The target is a pentapeptide repeat-containing protein from the Terrabacteria group, and the sequence used may be just one domain of it. Its site lay in loops near the start of the chain, where charged and hydrophobic side chains sit close together. The binder was a nanobody of 125 residues.

Target sequence: MTKKLKDKDLRATDFRGAYLIAADMRNTDLRAVNFIGADLRDTDFSGANLSTSMYLTQMQINSAKGDVKTLLPSHIQRPSHWIN

Starting nanobody: DVQLVESGGGLVQPGGSLRLSCAASGRTISTDAMGWFRQAPGKAREFVVAISWDGRTRDAVSLEGRFTISRDNAKNTVYLQINSLRPEDTAVYYCASDPSPIFSGGNADVLYDYWGQGTLVTVSS

Here is the predicted structure of the unmutated complex.
């Protein structure tokens, strides 16, 4: 089952180890969220604000979806398969 | 329809113990992560404890290990053992199910798809 979390304010939520495969997280506020150990494959972060998300790894983001509006932490490079 | 029905709440003395049950119907919960949450009057709902499909558990650190979750997959039921009860434990206790595959069972209520109606635990002061 996929999680449907579009448009939610999820700031500071503890997603450690969460199963978020293919979750709809479009337009969410994900600042200060803890993603350590979370499975983000195919998670749709289009329009989401991840700019201060904690413990987010490049490999987690590479496995996810996003768009030109997705805000990423400074240590994370936007994947080339996302539409710029 | 999926239903989670909590039972076992009631009035208890400080220092006592109580075991809550959560019986599930409409789906087999053996592969679900299960959680207990509580809501005291006038407060936000808070995480108590969770158990993954494979039996690993996670609890709220502030509750000092007084709350233990267990599951009996043959009965399609989860339990909450509450020890050393205090007046501040007075709350409605909710069982919740996260049907996501393995490695789920987080602290965040938004991760849980199915919820019971709750059972009231009152600890006399």
């Amino acid at each position: 089952m996929t999680k449907k979390l579009k448009d939610k304010d999820l700031r500071a939520t503890d997603f450690r180890g969460a199963y978020l495969i293919a979750a709809d997280m479009r337009n969410t506020d994900l600042r200060a969220v803890n993603f350590i150990g979370a499975d983000l494959r195919d998670t749709d972060f289009s329009g989401a604000n991840l700019s201060t998300s904690m413990y987010l790894t490049q490999m987690q983001i590479n496995s996810a979806k996003g768009d030109v509006k997705t805000l990423l932490p400074s240590h994370i490079q936007r994947p080339s398969h996302w539409i710029n | 329809d999926v239903q989670l029905v909590e039972s076992g709440g009631g009035l208890v003395q400080p220092g006592g113990s109580l075991r809550l049950s959560c019986a599930a119907s409409g789906r087999t919960i053996s592969t679900d992560a299960m959680g207990w949450f509580r809501q005291a009057p006038g407060k936000a709902r808070e995480f108590v404890v969770a158990i993954s499909w494979d039996g690993r558990t996670r609890d709220a650190v502030s509750l000092e290990g007084r709350f233990t979750i267990s599951r009996d997959n043959a009965k399609n039921t989860v339990y909450l053992q509450i020890n050393s009860l205090r007046p501040e434990d007075t709350a409605v206790y909710y069982c919740a199910s996260d049907p996501s595959p393995i490695f789920s069972g987080g602290n965040a209520d938004v991760l849980y798809d199915y919820w019971g109606q709750g059972t009231l635990v009152t600890v006399s002061s």

Every structure and outcome here was computed, and none rests on a binding measurement. Residues are numbered sequentially along each chain, without an antibody numbering scheme. The site comprised target M1, K3, L5, L10 and the stretch from T13 to L20, so in what follows, residues numbered 20 or lower are the target's and all higher ones are the nanobody's.

At the start, CDR3 made most of the contacts. D98 and D113 formed salt bridges with K3, while S100 and the backbone of L111 hydrogen-bonded to it. P99 lay against M1, S100 and P101 against Y19, and N107 against D14. A108, V110 and L111 covered a hydrophobic patch made of L5, L10, F15 and A18. From CDR2, R58 reached the backbone of R16. Each design was compared with the baseline, meaning the best sequence up to that point.

The first design was F103S/N107S. F103 had only grazed G17 and A18, while N107 rested on D14 and hydrogen-bonded to it. The pair scored above the starting nanobody and became the baseline. S103 made no lasting contact, and S107 kept the bond to D14. Nearby, R58 gained a salt bridge with D14 and S104 a hydrogen bond to the G17 backbone, so the smaller side chains may have let their neighbours settle closer.

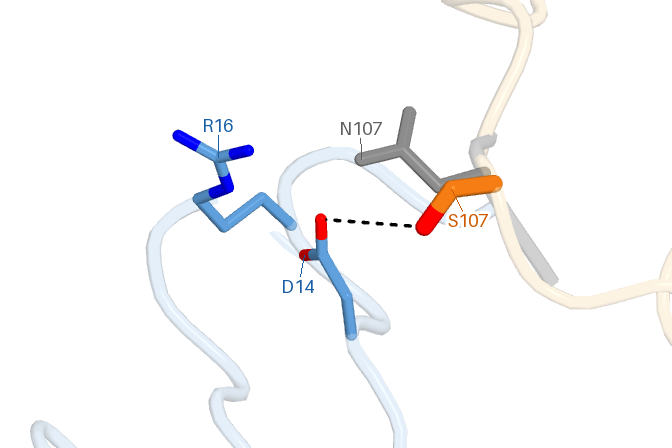
N107S beside target D14 and R16, with the old side chain in gray, the new one in orange and target residues in blue. In every panel, a dashed line is a polar contact in that particular model; only those that persist from model to model count as bonds in the text.

S52D/S107N changed a CDR2 serine with no stable contact and the serine bonded to D14. It scored below the baseline. D52 found no partner and N107 again lay against D14, hydrogen bond intact, but the salt bridges from R58 to D14 and from D113 to K3 disappeared. Their loss may have outweighed a new contact between L111 and K3.

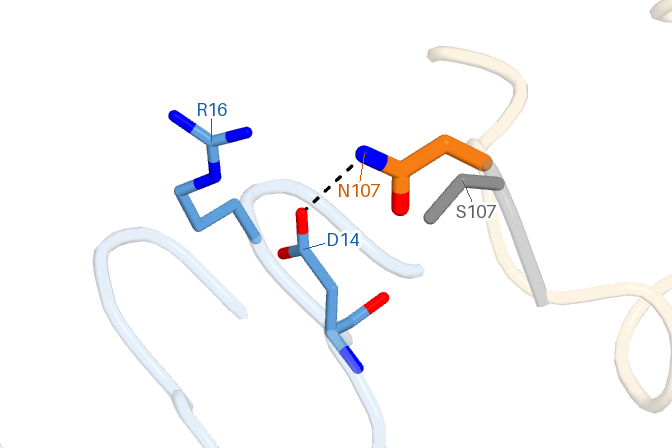
S107N with target D14 and R16.

In S104T/S107D, the swaps replaced the serines bonded to the G17 backbone and to D14. The result fell below the baseline. T104 merely brushed R16 and G17, and D107 put its carboxylate beside that of D14. Trading a hydrogen bond for repulsion between acids was a likely cost.

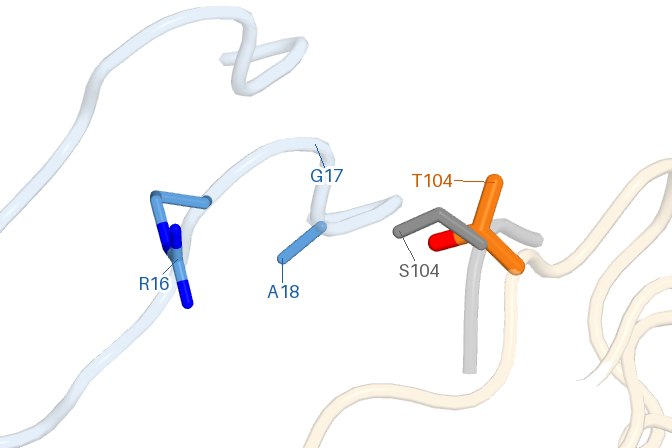
S104T with target R16, G17 and A18.

S104F/S107T/L111N altered the same serines along with L111, which covered F15 and A18 and bonded to K3 through its backbone. This design scored far below the baseline, and its placement on the target was too uncertain to read contacts from. A polar amide would be a poor match for the hydrophobic patch, though any of the swaps could have contributed.

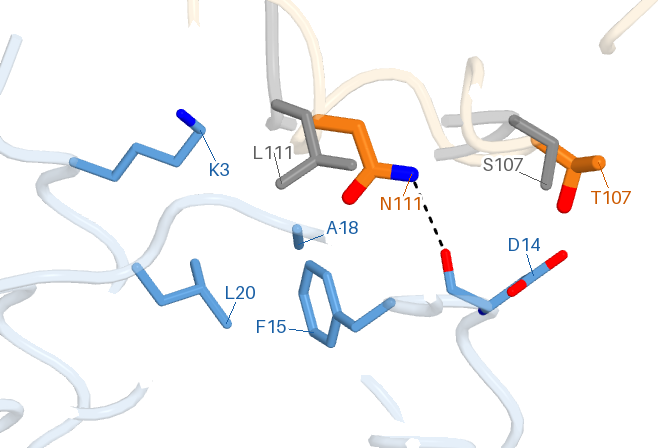
L111N and S107T with target K3, D14, F15, A18 and L20.

Next came R56Y/S100F. R56 had no regular partner, whereas S100 hydrogen-bonded to K3 and leaned on Y19. The design scored below the baseline. Y56 stayed unengaged, and F100 spread over M1, T2 and Y19 but had no hydroxyl to offer K3. P101 also lost Y19 and R58 lost its salt bridge, suggesting that the ring unsettled the fit.

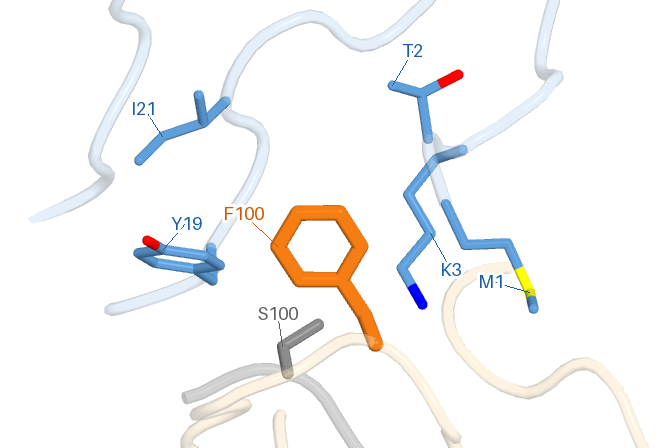
S100F with target M1, T2, K3, Y19 and I21.

R58N/Y114R replaced the arginine that paired with D14, close to the positive R16, and a tyrosine with no steady contact. It scored about level with the baseline, which was kept. Neither new residue engaged the target, though P99 gained contact with M1. Perhaps the attraction of R58 to D14 had been largely cancelled by repulsion from R16.

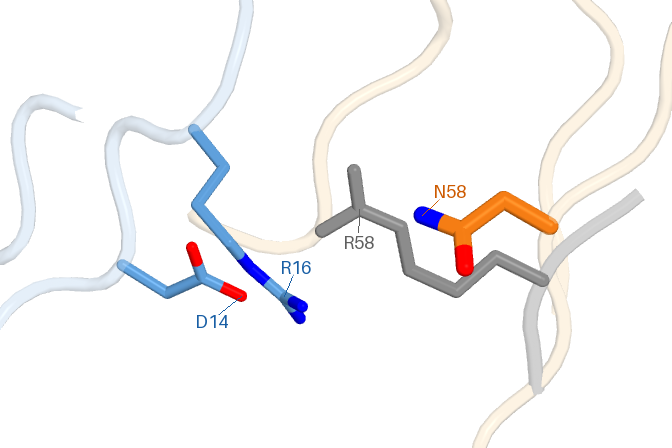
R58N with target D14 and R16.

D98E/P101N/S104H changed the residues that met K3, Y19 and the G17 backbone, respectively. The combination scored below the baseline. E98 kept the salt bridge and H104 rested on G17, but N101 left Y19, and K3 lost its bonds to S100, L111 and D113. The longer acid may have shifted the lysine, or losing the rigid proline may have loosened the loop.

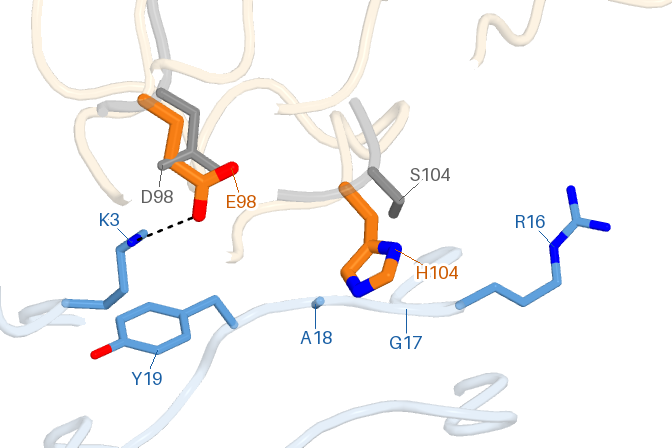
S104H and D98E with target K3, R16, G17, A18 and Y19.

R58Y/P101L again replaced the partner of D14 and the proline lying on Y19. Its score dropped far below the baseline. Y58 made no stable contact and L101 hardly reached Y19. Since the R58 salt bridge had seemed dispensable earlier, suspicion fell on the lost proline, although a bulky ring at 58 could also have hurt.

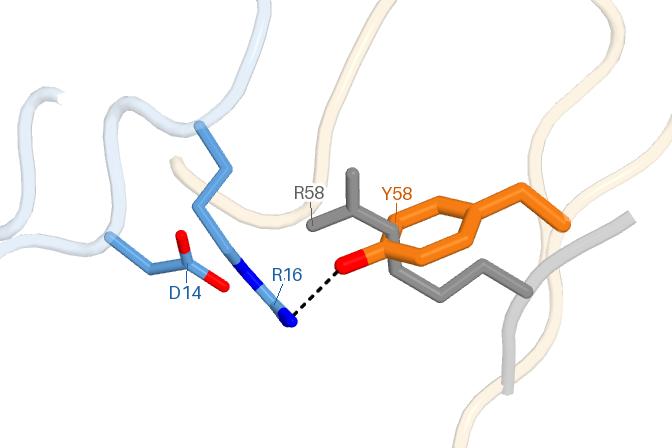
R58Y with target D14 and R16.

W53S/I102F/S107Y combined swaps at two positions lacking steady contacts with one at the serine bonded to D14. It scored far above the baseline, and all three swaps were carried forward. S53 and F102 stayed off the target, while Y107 lay across D14 and R16. S100 gained a hydrogen bond to the M1 backbone, and R58 lost both its salt bridge and its close approach to R16. A broad, uncharged ring can cover neighbouring acidic and basic side chains without repelling either, which makes Y107 a plausible explanation, though it was not tested alone.

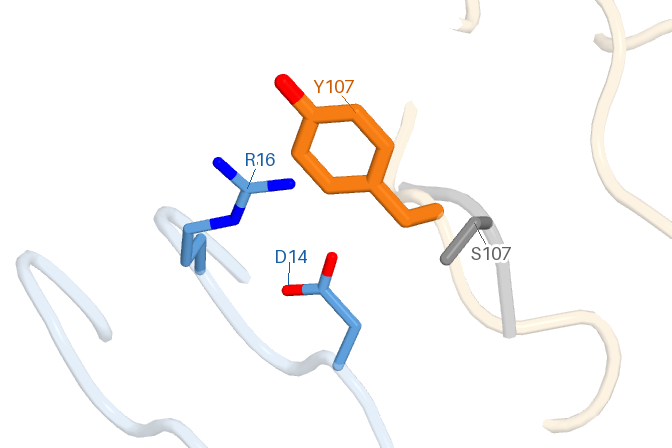
S107Y with target D14 and R16.

P99K/L111F/D113E changed the proline on M1, the leucine on F15 and A18, and an aspartate paired with K3. It came in far below the new baseline. K99 lost M1, E113 kept the salt bridge, and F111 added K3 and L20 to the leucine's contacts. Those contacts do not readily explain so large a drop; the ring may have been too bulky, or the lysine unwelcome near K3.

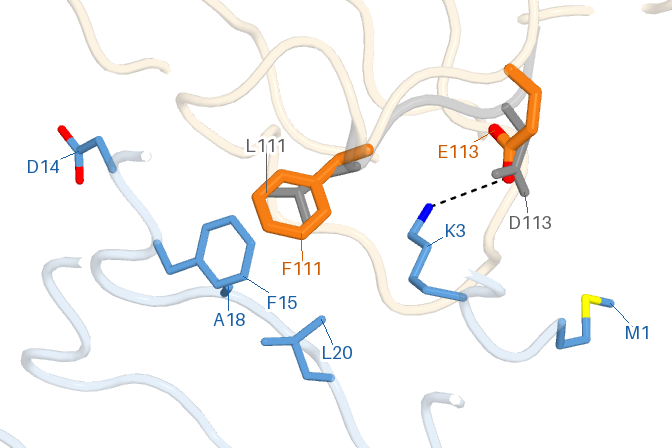
L111F and D113E with target M1, K3, D14, F15, A18 and L20.

S53W/Y107D/A108E restored the tryptophan at a position with no contact, and replaced the tyrosine over D14 and R16 and the alanine on F15. This scored far below the baseline. D107 sat near the negative D14, while E108 left F15 for T13 and D14, bonding to the latter's backbone. V110 lost L5, L111 lost A18 and S100 lost its bond to M1. The added acids probably pushed the loop partly off the hydrophobic patch.

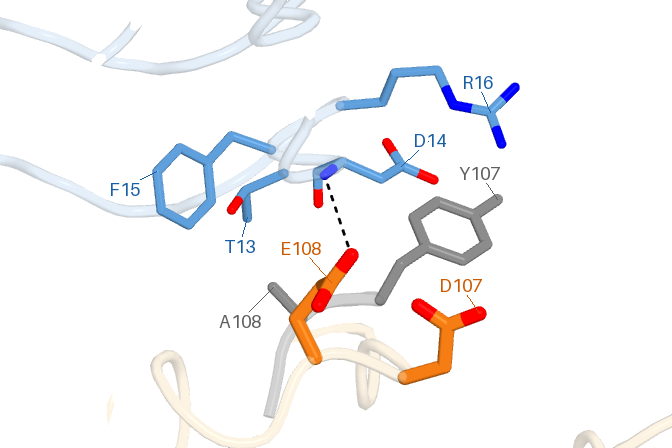
A108E and Y107D with target T13, D14, F15 and R16.

With S104D/Y107N, the serine bonded to G17 and the tyrosine spanning D14 and R16 were exchanged. The score was far below the baseline. D104 only skimmed G17, and N107 hydrogen-bonded to D14 but no longer covered R16. This hinted that coverage at 107 mattered more than a hydrogen bond, although D104 may share the blame.

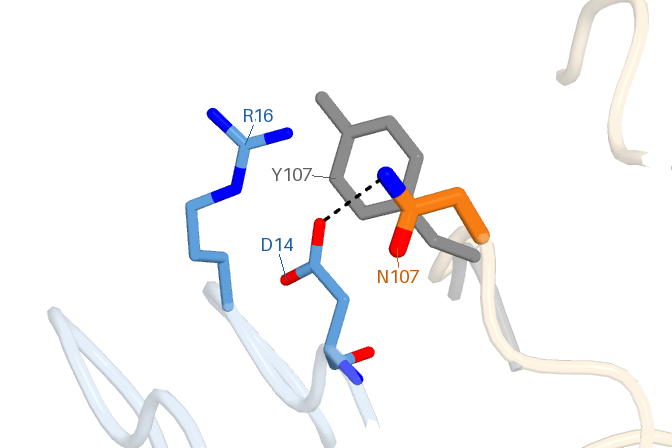
Y107N with target D14 and R16.

D98Y/Y107R/Y114F replaced an acid paired with K3, the tyrosine over D14 and R16, and a tyrosine in faint contact with M1. The design landed far below the baseline. Y98 touched K3 and bonded to the Y19 backbone, but the salt bridge was gone, as were the bonds from S100 to M1 and K3 and the contact of P101 with Y19. F114 made no lasting contact. R107 still covered D14 and R16, yet brought positive charge beside R16, so both ends of the interface probably suffered.

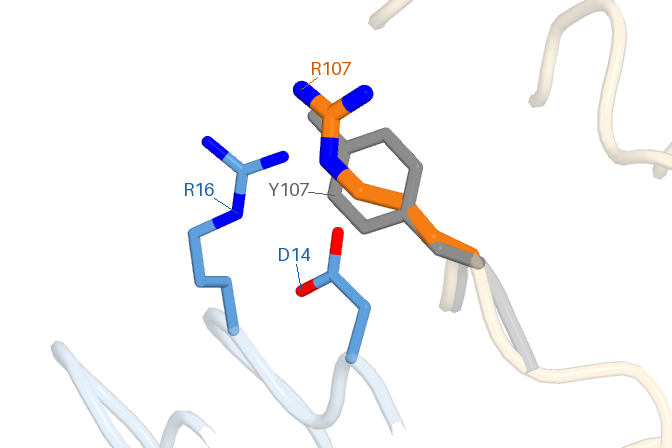
Y107R with target D14 and R16.

D98Y/L111F put rings in place of the aspartate paired with K3 and the leucine on F15 and A18. It scored far below the baseline, and no reliable binding arrangement emerged. Both swaps had appeared in earlier designs that fell sharply, which cast doubt on each without separating them.

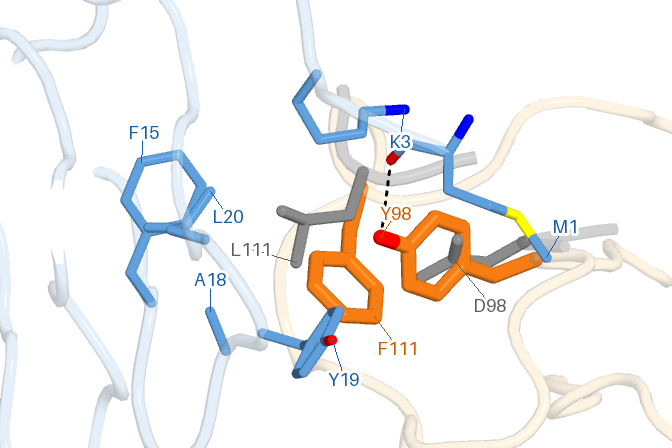
L111F and D98Y with target M1, K3, F15, A18, Y19 and L20.

S104P/D113E changed the serine bonded to the G17 backbone and the other aspartate paired with K3. This design scored above the baseline and replaced it. P104 lightly touched G17 and Y19, E113 just reached M1, and L111 now rested against K3 instead of bonding to it. With polar contacts lost, the gain is hard to explain from the interface, though proline might have stiffened the loop usefully.

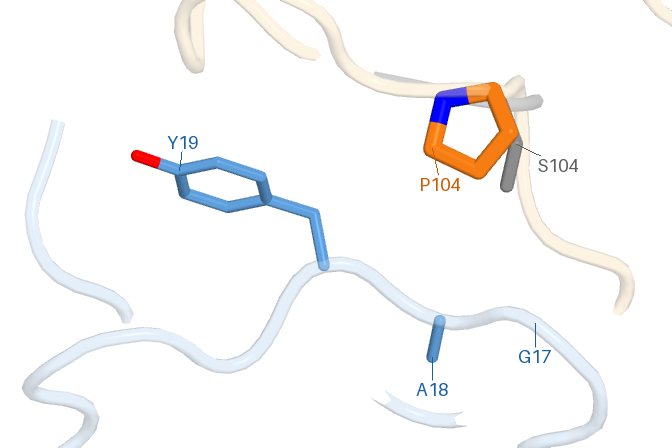
S104P with target G17, A18 and Y19.

R58W/Y107Q replaced an arginine that by now only grazed R16, and the tyrosine lying on D14 and R16. It scored far below the baseline. W58 found no partner and Q107 made only glancing contact with D14 and R16. Lost coverage again seemed the likely cause, with a ring at 58 a possible contributor.

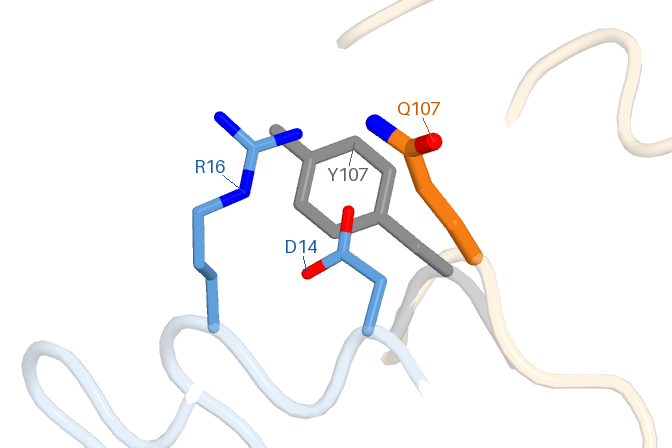
Y107Q with target D14 and R16.

P99T/P104S replaced the proline on M1 and the one brushing G17 and Y19. The score was essentially unchanged, and the baseline stood. T99 lost M1, L111 lost a contact with L20, and S104 recovered its bond to G17. Either these effects balanced or neither proline was critical, so the earlier gain cannot safely be credited to P104.

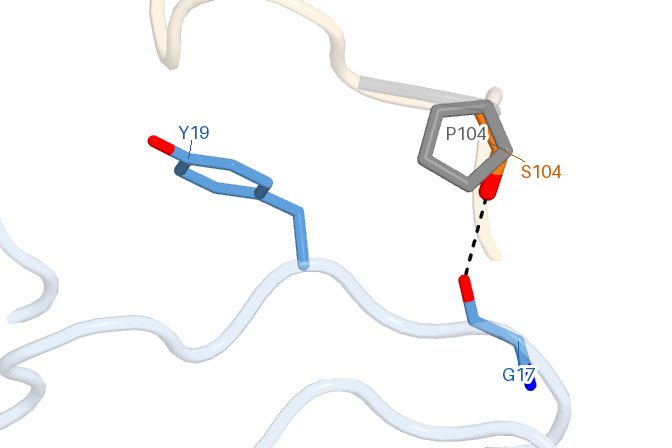
P104S with target G17 and Y19.

D98H/E113Q removed the acid paired with K3 and the acid at the edge of M1. The pair scored far below the baseline. H98 scarcely touched Y19, Q113 only skimmed M1 and K3, and both S100 and L111 lost hold of K3. Leaving the lysine without a negative partner was the likely cause.

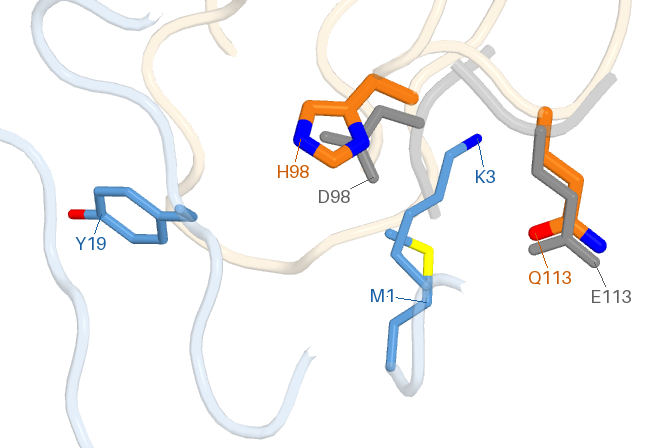
D98H and E113Q with target M1, K3 and Y19.

The best design overall was the one produced by S104P/D113E. Relative to the start it carried W53S/I102F/F103S/S104P/N107Y/D113E and scored far above it, with a confidently predicted interface formed by CDR3.

Final nanobody: DVQLVESGGGLVQPGGSLRLSCAASGRTISTDAMGWFRQAPGKAREFVVAISSDGRTRDAVSLEGRFTISRDNAKNTVYLQINSLRPEDTAVYYCASDPSPFSPGGYADVLYEYWGQGTLVTVSS

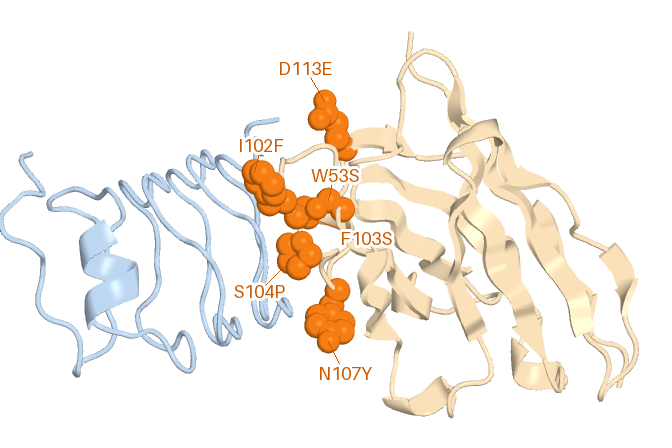
The whole final complex, with the target in pale blue, the nanobody in pale orange and side chains that differ from the start as orange spheres.

The predictions favor a binder that meets target K3 with an aspartate at 98 and a small hydrogen-bonding serine at 100, sets P101 against Y19, and lays a tyrosine at 107 across D14 and R16. They also favor the modest hydrophobic side chains A108, V110 and L111 over the patch of L5, L10, F15, A18 and L20. Positions 99 and 104 appeared more forgiving, and the salt bridges from 58 and 113 were not needed.

The changes to avoid were a neutral residue at 98, loss of the proline at 101, charge of either sign at 107, an acid at 108, a polar residue at 111, and aromatic rings at 58, 100 or 111. Because swaps always came in groups, these are inferences from combinations, and any effect on binding strength remains a prediction.